# Editing a nanobody against peptide deformylase

The target is bacterial peptide deformylase: MILKIRTYGDPVLRQKAEPIKEINEEIKKLAQDMIESMYQENGVGLAAPQVGISKRMIAIDAGEERGHPFVLINPELIGTEGKATAEEGCLSFPGIYGNIQRAASLKVKGIDAEGKEKSLSFTGLECRAILHEIDHLDGILFIDKMSASHKLVIKSKLKKLKKQTLDEMKNEHS

The starting nanobody, numbered sequentially along its chain: QVQLVESGGGLVQAGGSLRLSCAASGSISNPYKEGWYRQAPGKQRELVAAILGEGFTKYADSVKGRFTLSRDNAKNTVYLQMNSLKPEDTAVYYCNVETRRDYWGQGTQVTVSS

Predicted structure:
Amino acid sequence: MILKIRTYGDPVLRQKAEPIKEINEEIKKLAQDMIESMYQENGVGLAAPQVGISKRMIAIDAGEERGHPFVLINPELIGTEGKATAEEGCLSFPGIYGNIQRAASLKVKGIDAEGKEKSLSFTGLECRAILHEIDHLDGILFIDKMSASHKLVIKSKLKKLKKQTLDEMKNEHS
Amino acid sequence: QVQLVESGGGLVQAGGSLRLSCAASGSISNPYKEGWYRQAPGKQRELVAAILGEGFTKYADSVKGRFTLSRDNAKNTVYLQMNSLKPEDTAVYYCNVETRRDYWGQGTQVTVSS
């Protein structure tokens, strides 16, 4: 199923997502729906808050070759090393981009959709994408990590997007 | 048919700069990769830089810090700013847009003299 992507201004994006306690059929369906929704939008990553679900799940397909997605449930950073700056965008911020400094490598643990524990290491784009999506689980948005000067440049775009989001949410509830 | 049109190639001395442009002649719906490849004589084509998905970027290690990829969504155009050029950057540069279909430009020559 294709899930609706929540855009900047939706309060769900600022909530701290809750841990997933049980890998039941609902959670397995969410994992599949997140992968499908990520692909529909041509994204390299997606966090459950971005589809309106305040649970600690991320989906990633940011490797060298498209078509190899994975899900991490309750992801936890074990360590990070180095620094790299590169441009990011976000499905919750259409048309907004910025240079973000992040760790250059990471080690992460989590649970896959079958309930198997994983301990994985990533560099490059995969590292960046995973850090971006884990931030979503804590209500941290990539605009929070942009320079003050860049945020001034995009200020009117952010105001417009937030207004659009709030207007759309009002119509959904009426 | 949609065509990708490269421009901005040419001859430049080492240490110089060039800006490549890639414009689509028609509409290409939401690509998941837009970028540049290059091929030097006798070598395999290699990725130089790409914008992926929602706007994440990737650069070959050999060009990181010297080349900058950008996009003008209003013009449906992707740019490659190439600074601090080296003779090793000499190649034919190809624009690439990947959707369910793979689109390639005809290529533009970049030559960096020592």

Every structure and binding effect described here is inferred by computation, not observed in an experiment.

## CDR2 and neighboring CDR1

What do the binder edits Ser29Asp and Leu52Phe do, when Ser29 has no lasting contact and Leu52 rests against target Val44 and Leu125?

Together they are expected to help, and this design becomes the running best. Phe52 lies against target Glu64 and Leu125, binder Asn30 settles against target Asn42, and binder Tyr32 gains hydrogen bonds to the target backbone at Asp61 and Gly63. Asp29 finds no steady partner, so the larger ring is the likelier cause, though neither edit is tested alone.

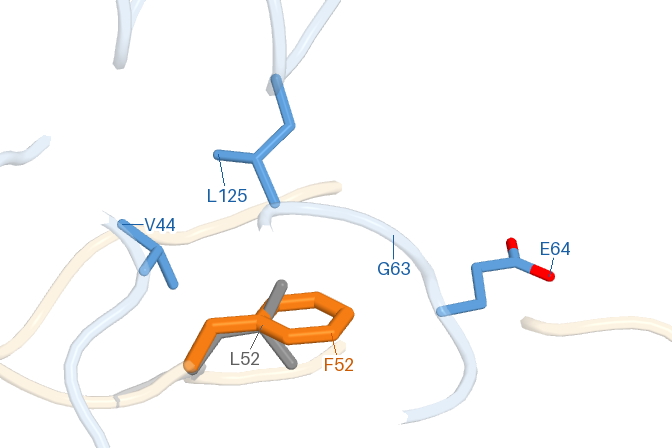
Leu52Phe, with the old side chain gray, the new one orange, and target Val44, Gly63, Glu64 and Leu125 blue. In every panel, a dashed line is a polar contact in that particular model; the text follows the consensus of the predictions, so the two can differ.

Binder Glu54 lies along target Gly43, Gly89, Cys90 and Leu91, hydrogen-bonds to the Val44 backbone and sits near the like-charged Glu133. Binder Phe56 nestles among target Val44, Glu88, Leu125, Arg128 and His132. How does Glu54Leu with Phe56Leu fare?

It scores far below the running best, and no reliable binding mode emerges. Leucine may fill the ring's space poorly, or position 54 may not accept it.

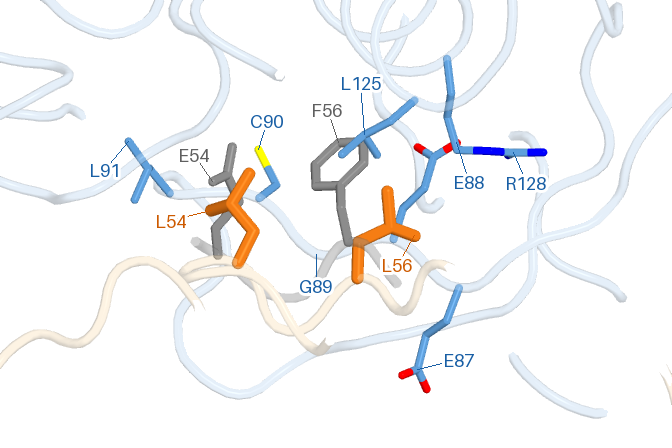
Glu54Leu and Phe56Leu overlaid on the earlier pose, near target Glu88, Cys90, Leu91 and Leu125.

What about Gly53Tyr with Phe56Arg, replacing the same ring and a glycine that only grazes target Asn42 and Val44?

The pair is predicted to be strongly deleterious, leaving the binder's placement uncertain. Tyrosine could crowd the loop, while arginine would bring a positive charge close to target Arg128.

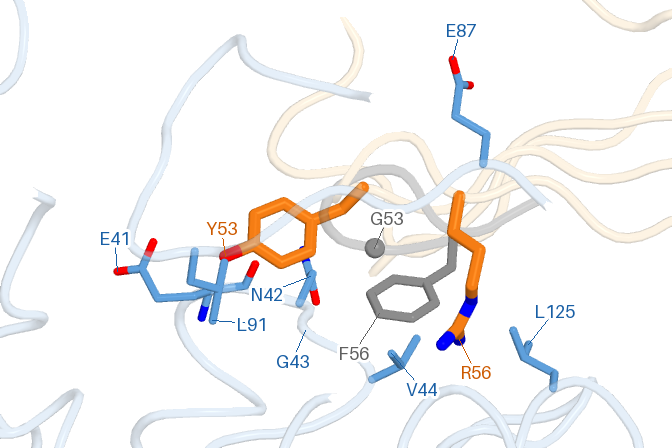
Gly53Tyr and Phe56Arg overlaid on the earlier pose, near target Asn42, Val44 and Leu125.

Binder Asn30 hydrogen-bonds to the backbone of target Gln40 and leans on target Asn42, bonding to it through its own backbone. What follows from Asn30Lys with Phe52Ser, which replaces the ring beside target Glu64 and Leu125?

These edits are expected to hurt badly, and the complex cannot be modelled with confidence. Lost nonpolar surface at 52 is a plausible cause, but the lysine may contribute.

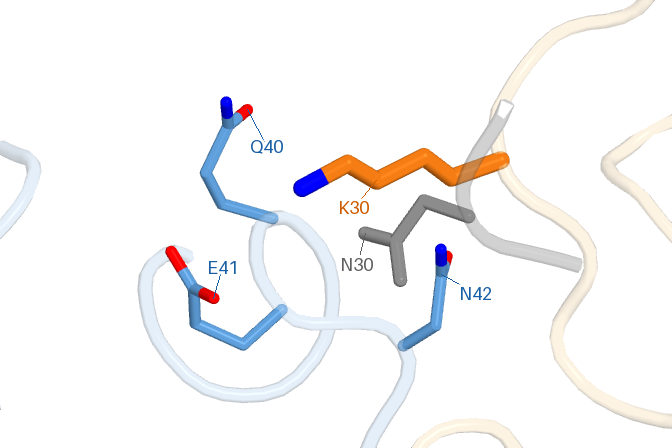
Asn30Lys beside target Gln40, Glu41 and Asn42.

## CDR3 and the target's acidic loop

In CDR3, Glu98 makes only glancing contact with target Glu64 and Arg66. What does reversing its charge with Glu98Lys do?

The design scores above the running best and replaces it. Lys98 forms a salt bridge with target Glu65. This target loop also carries Asp61 and Glu64, so a positive side chain probably suits it better despite Arg66.

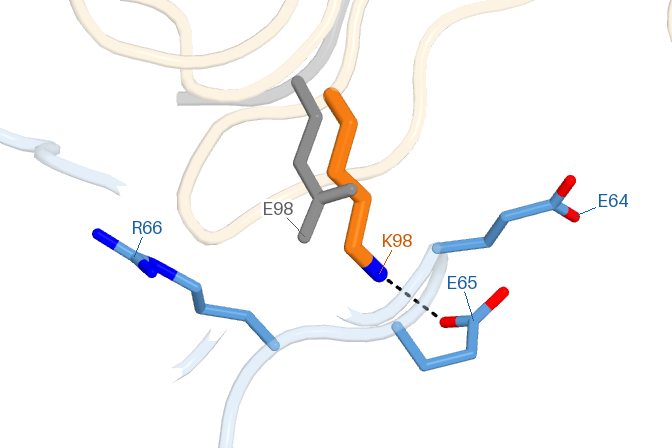
Glu98Lys with target Glu64, Glu65 and Arg66.

## The target loops around Val44 and Cys90

How does a similar reversal, Glu54Arg, play out where the binder's glutamate meets the target's Val44 backbone and Gly89 to Leu91, near Glu133?

It is predicted to be deleterious. Arg54 makes a salt bridge with target Glu41 and still touches Leu91, but gives up the Val44 hydrogen bond and the fit against Gly43, Gly89 and Cys90. Binder Asn30 also loses its packing against target Asn42. The new charge pair apparently cannot repay the lost fit.

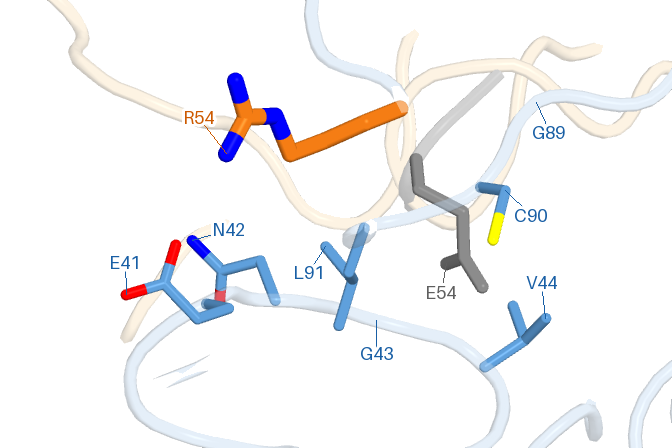
Glu54Arg among target Glu41, Val44, Gly89, Cys90 and Leu91.

Suppose Glu54Asp shortens that acid while Phe52Ile replaces the ring against target Glu64 and Leu125. What happens?

The design scores far below the running best. Ile52 touches target Val44 and Leu125, and Asp54 bonds to the target backbone at Leu91 instead of Val44. Binder Asn30 and Tyr32 gain hydrogen bonds to target Asn42 and Arg66, respectively, but Tyr32 loses its hold on target Val44 and Asp61. Even conservative edits seem able to disturb the neighboring loop.

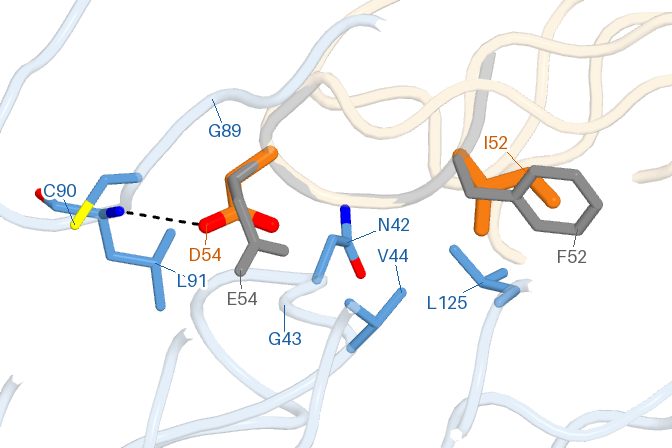
Phe52Ile and Glu54Asp with target Val44, Cys90, Leu91 and Leu125.

Binder Tyr32 lies against target Val44 and Arg66 and bonds to the Asp61 and Gly63 backbone. Binder Gly55 skims target Glu87, Glu88, Gly89 and Tyr97. What is the effect of Tyr32Val with Gly55Ala?

The combination is expected to hurt greatly, and it yields no dependable pose. Valine lacks tyrosine's reach and hydroxyl, and alanine may strain a turn that suits glycine. Either could be responsible.

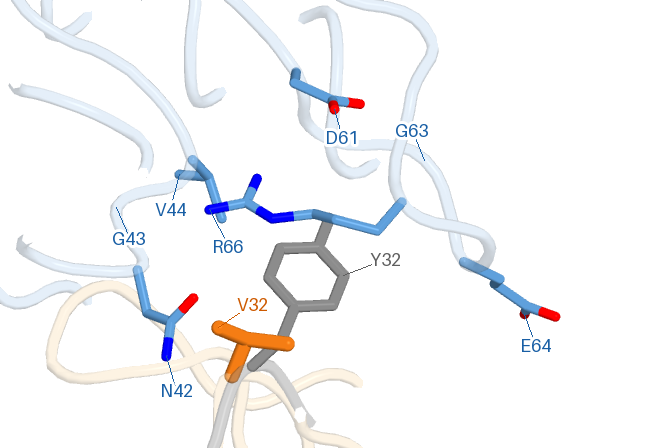
Tyr32Val overlaid on the earlier pose, near target Val44, Asp61, Gly63 and Arg66.

What comes of Gly53Asn with Glu54Pro, exchanging the glycine that brushes target Asn42 and Val44 and the glutamate bonded to the Val44 backbone?

This pair is predicted to be beneficial and joins the running best. Asn53 rests on target Asn42, hydrogen-bonds to the Glu41 and Asn42 backbone, and pairs backbone to backbone with Val44. Pro54 stays against target Gly89, Cys90 and Leu91. Elsewhere, binder Asn30 bonds to the target's Glu41 backbone and binder Lys98 meets target Arg66, although binder Asp102 approaches the like-charged target Glu65. Asparagine seems to take over the Val44 bond, while proline may stiffen the loop and relieve repulsion from target Glu133. Their shares cannot be separated.

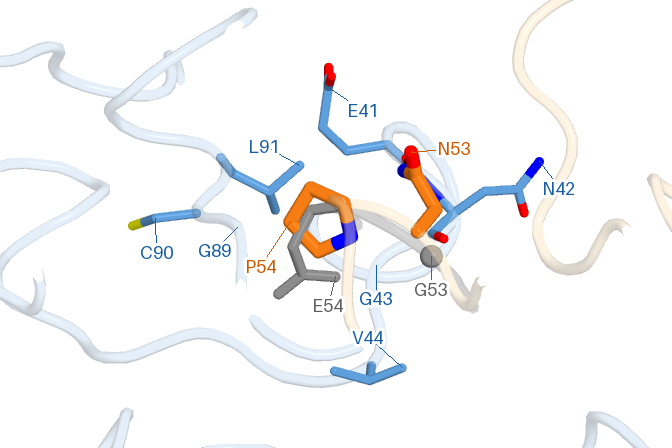
Gly53Asn and Glu54Pro with target Glu41 to Val44 and Gly89 to Leu91.

## Around the binder's aromatic side chains

Tyr32Phe removes the hydroxyl from a residue bonded to target Asp61 and Gly63, and Phe56Tyr adds one to the ring beside target Leu125, Arg128 and His132. How does the exchange turn out?

It scores far below the running best. Tyr56 adds contact with target Ala129 and a hydrogen bond to His132. Phe32 keeps its packing but loses the backbone bonds, and binder Tyr37 and Lys98 let go of target Glu64 and Arg66, respectively. The lost bonds, the cost of burying a hydroxyl at 56, or both may outweigh the gains.

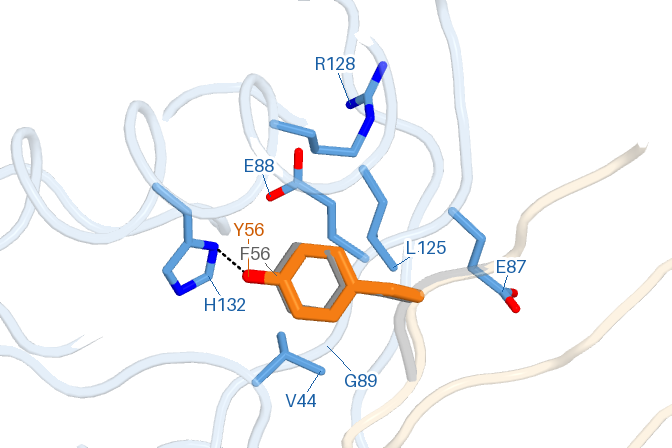
Phe56Tyr among target Val44, Glu88, Leu125, Arg128 and His132.

What does Phe56Ser do by itself, in the pocket lined by target Val44, Glu88, Leu125, Arg128 and His132?

It is predicted to be highly deleterious, with no trustworthy arrangement of the complex. Small, polar serine would leave the pocket mostly empty, which suggests that the ring is an anchor.

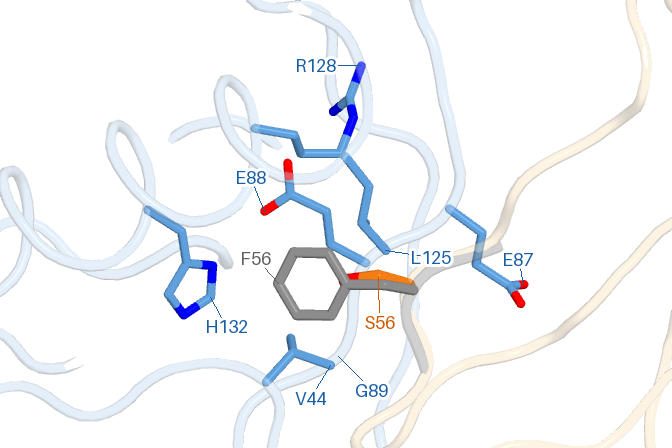
Phe56Ser with target Val44, Glu88, Leu125 and His132.

Binder Thr57 pairs its backbone with that of target Glu87, which binder Gly55 lightly touches. Where do Gly55Lys and Thr57Glu leave the design?

It scores far below the running best, and its binding mode is unresolved. Lysine may not fit where glycine does, and Glu57 could be repelled by target Glu87.

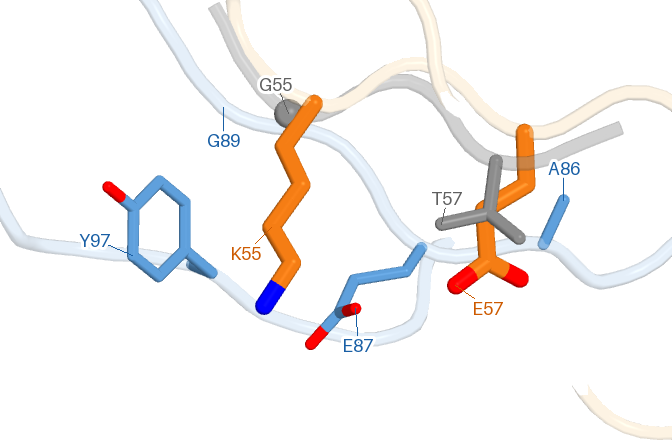
Gly55Lys and Thr57Glu near target Ala86, Glu87, Gly89 and Tyr97.

Binder Phe52 now contacts target Val44, Glu64 and Leu125. What is the effect of Phe52Ile alone?

The edit is expected to hurt severely. Ile52 scarcely reaches target Val44 and Leu125. Binder Asn30 loses its bond to target Glu41, and binder Tyr32 its bonds to target Asp61 and Gly63. The ring probably both fills space and helps seat CDR1.

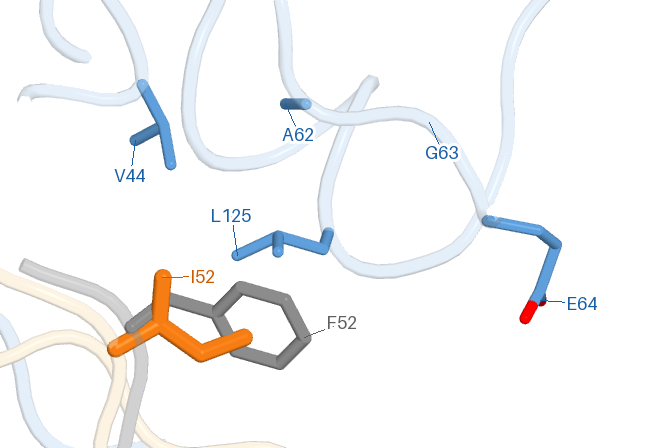
Phe52Ile with target Val44, Glu64 and Leu125.

And if Phe52Ile comes with Thr57Ile, at the residue whose backbone bonds to target Glu87?

This design also scores far below the running best. Ile52 retains only target Leu125, Ile57 rests against target Glu87 without the backbone bond, and the same CDR1 bonds disappear. Losing the ring could suffice to explain this, so the effect of Ile57 is unclear.

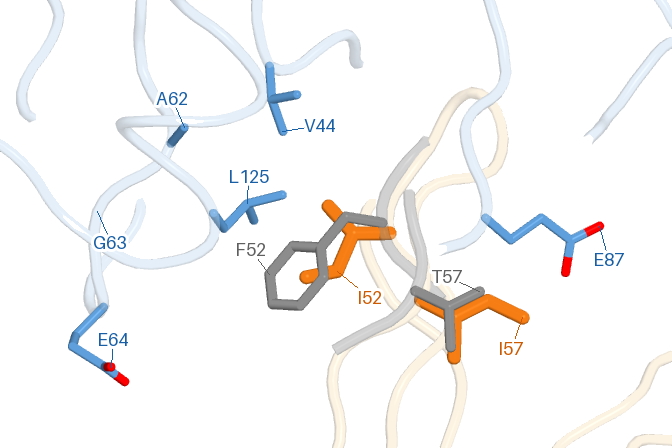
Phe52Ile and Thr57Ile with target Val44, Glu64, Glu87 and Leu125.

Binder Lys33 hydrogen-bonds to the backbone of target Glu64. How does Lys33Gly fare?

It is predicted to be strongly deleterious, and the binder cannot be placed reliably. Glycine removes a positive side chain beside the target's acidic loop and may also loosen CDR1.

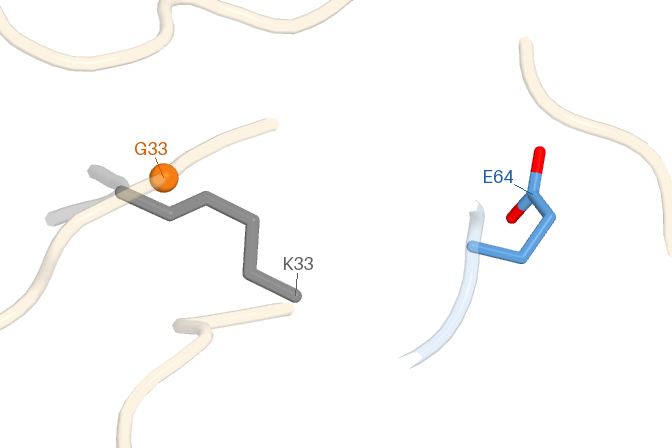
Lys33Gly beside target Glu64.

What happens when Phe56Gln puts an amide where the ring meets target Val44, Glu88, Leu125, Arg128 and His132?

This is expected to hurt a great deal. Gln56 keeps target Glu88 and Leu125 and bonds to the Gly89 backbone, but loses Val44, Arg128 and His132. Binder Tyr37 also loses its bond to target Glu64. A new hydrogen bond appears a poor substitute for a filled pocket.

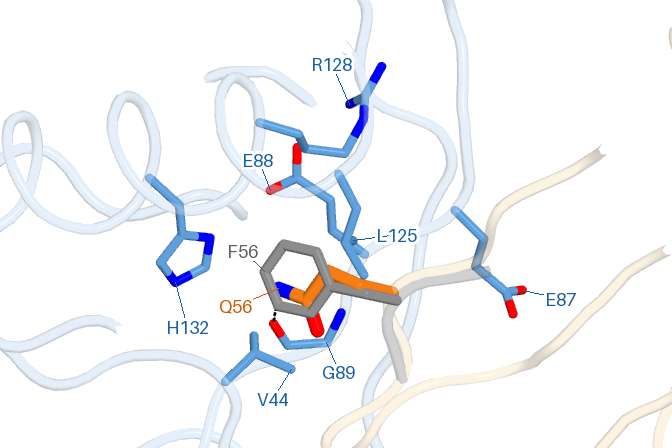
Phe56Gln among target Val44, Glu88, Gly89, Leu125 and His132.

## The whole interface

The best design carries Ser29Asp, Leu52Phe, Gly53Asn, Glu54Pro and Glu98Lys, and scores far above the start with a confidently modelled interface: QVQLVESGGGLVQAGGSLRLSCAASGSIDNPYKEGWYRQAPGKQRELVAAIFNPGFTKYADSVKGRFTLSRDNAKNTVYLQMNSLKPEDTAVYYCNVKTRRDYWGQGTQVTVSS

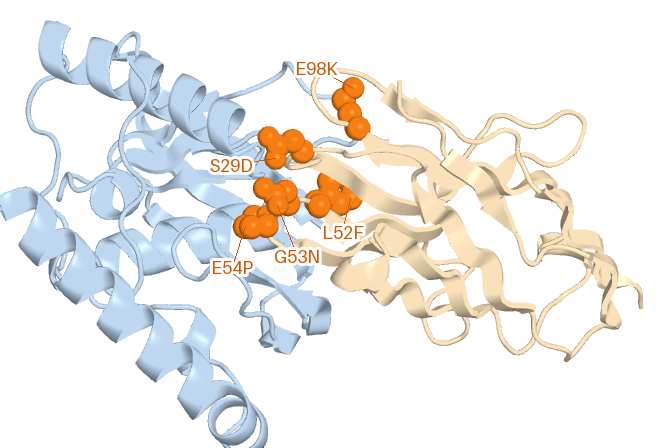
The final complex, with the target pale blue, the binder pale orange and side chains that differ from the start as orange spheres.

The predictions favor phenylalanine at binder positions 52 and 56, both against target Val44 and Leu125. They also favor lysine at 33 and 98, facing target Glu64 and Glu65. Binder Tyr37, Leu47 and Lys58 engage target Glu64 too, but are never varied.

On the less direct evidence of paired edits, they favor binder residues that hydrogen-bond to the target's backbone (Tyr32, Asn53 and Thr57), along with a compact proline at 54 and glycine at 55.

They disfavor smaller or more polar replacements for either phenylalanine, arginine at 54 and glycine at 33. On this target, a new salt bridge or hydrogen bond is not expected to help when it costs close packing or established backbone bonds.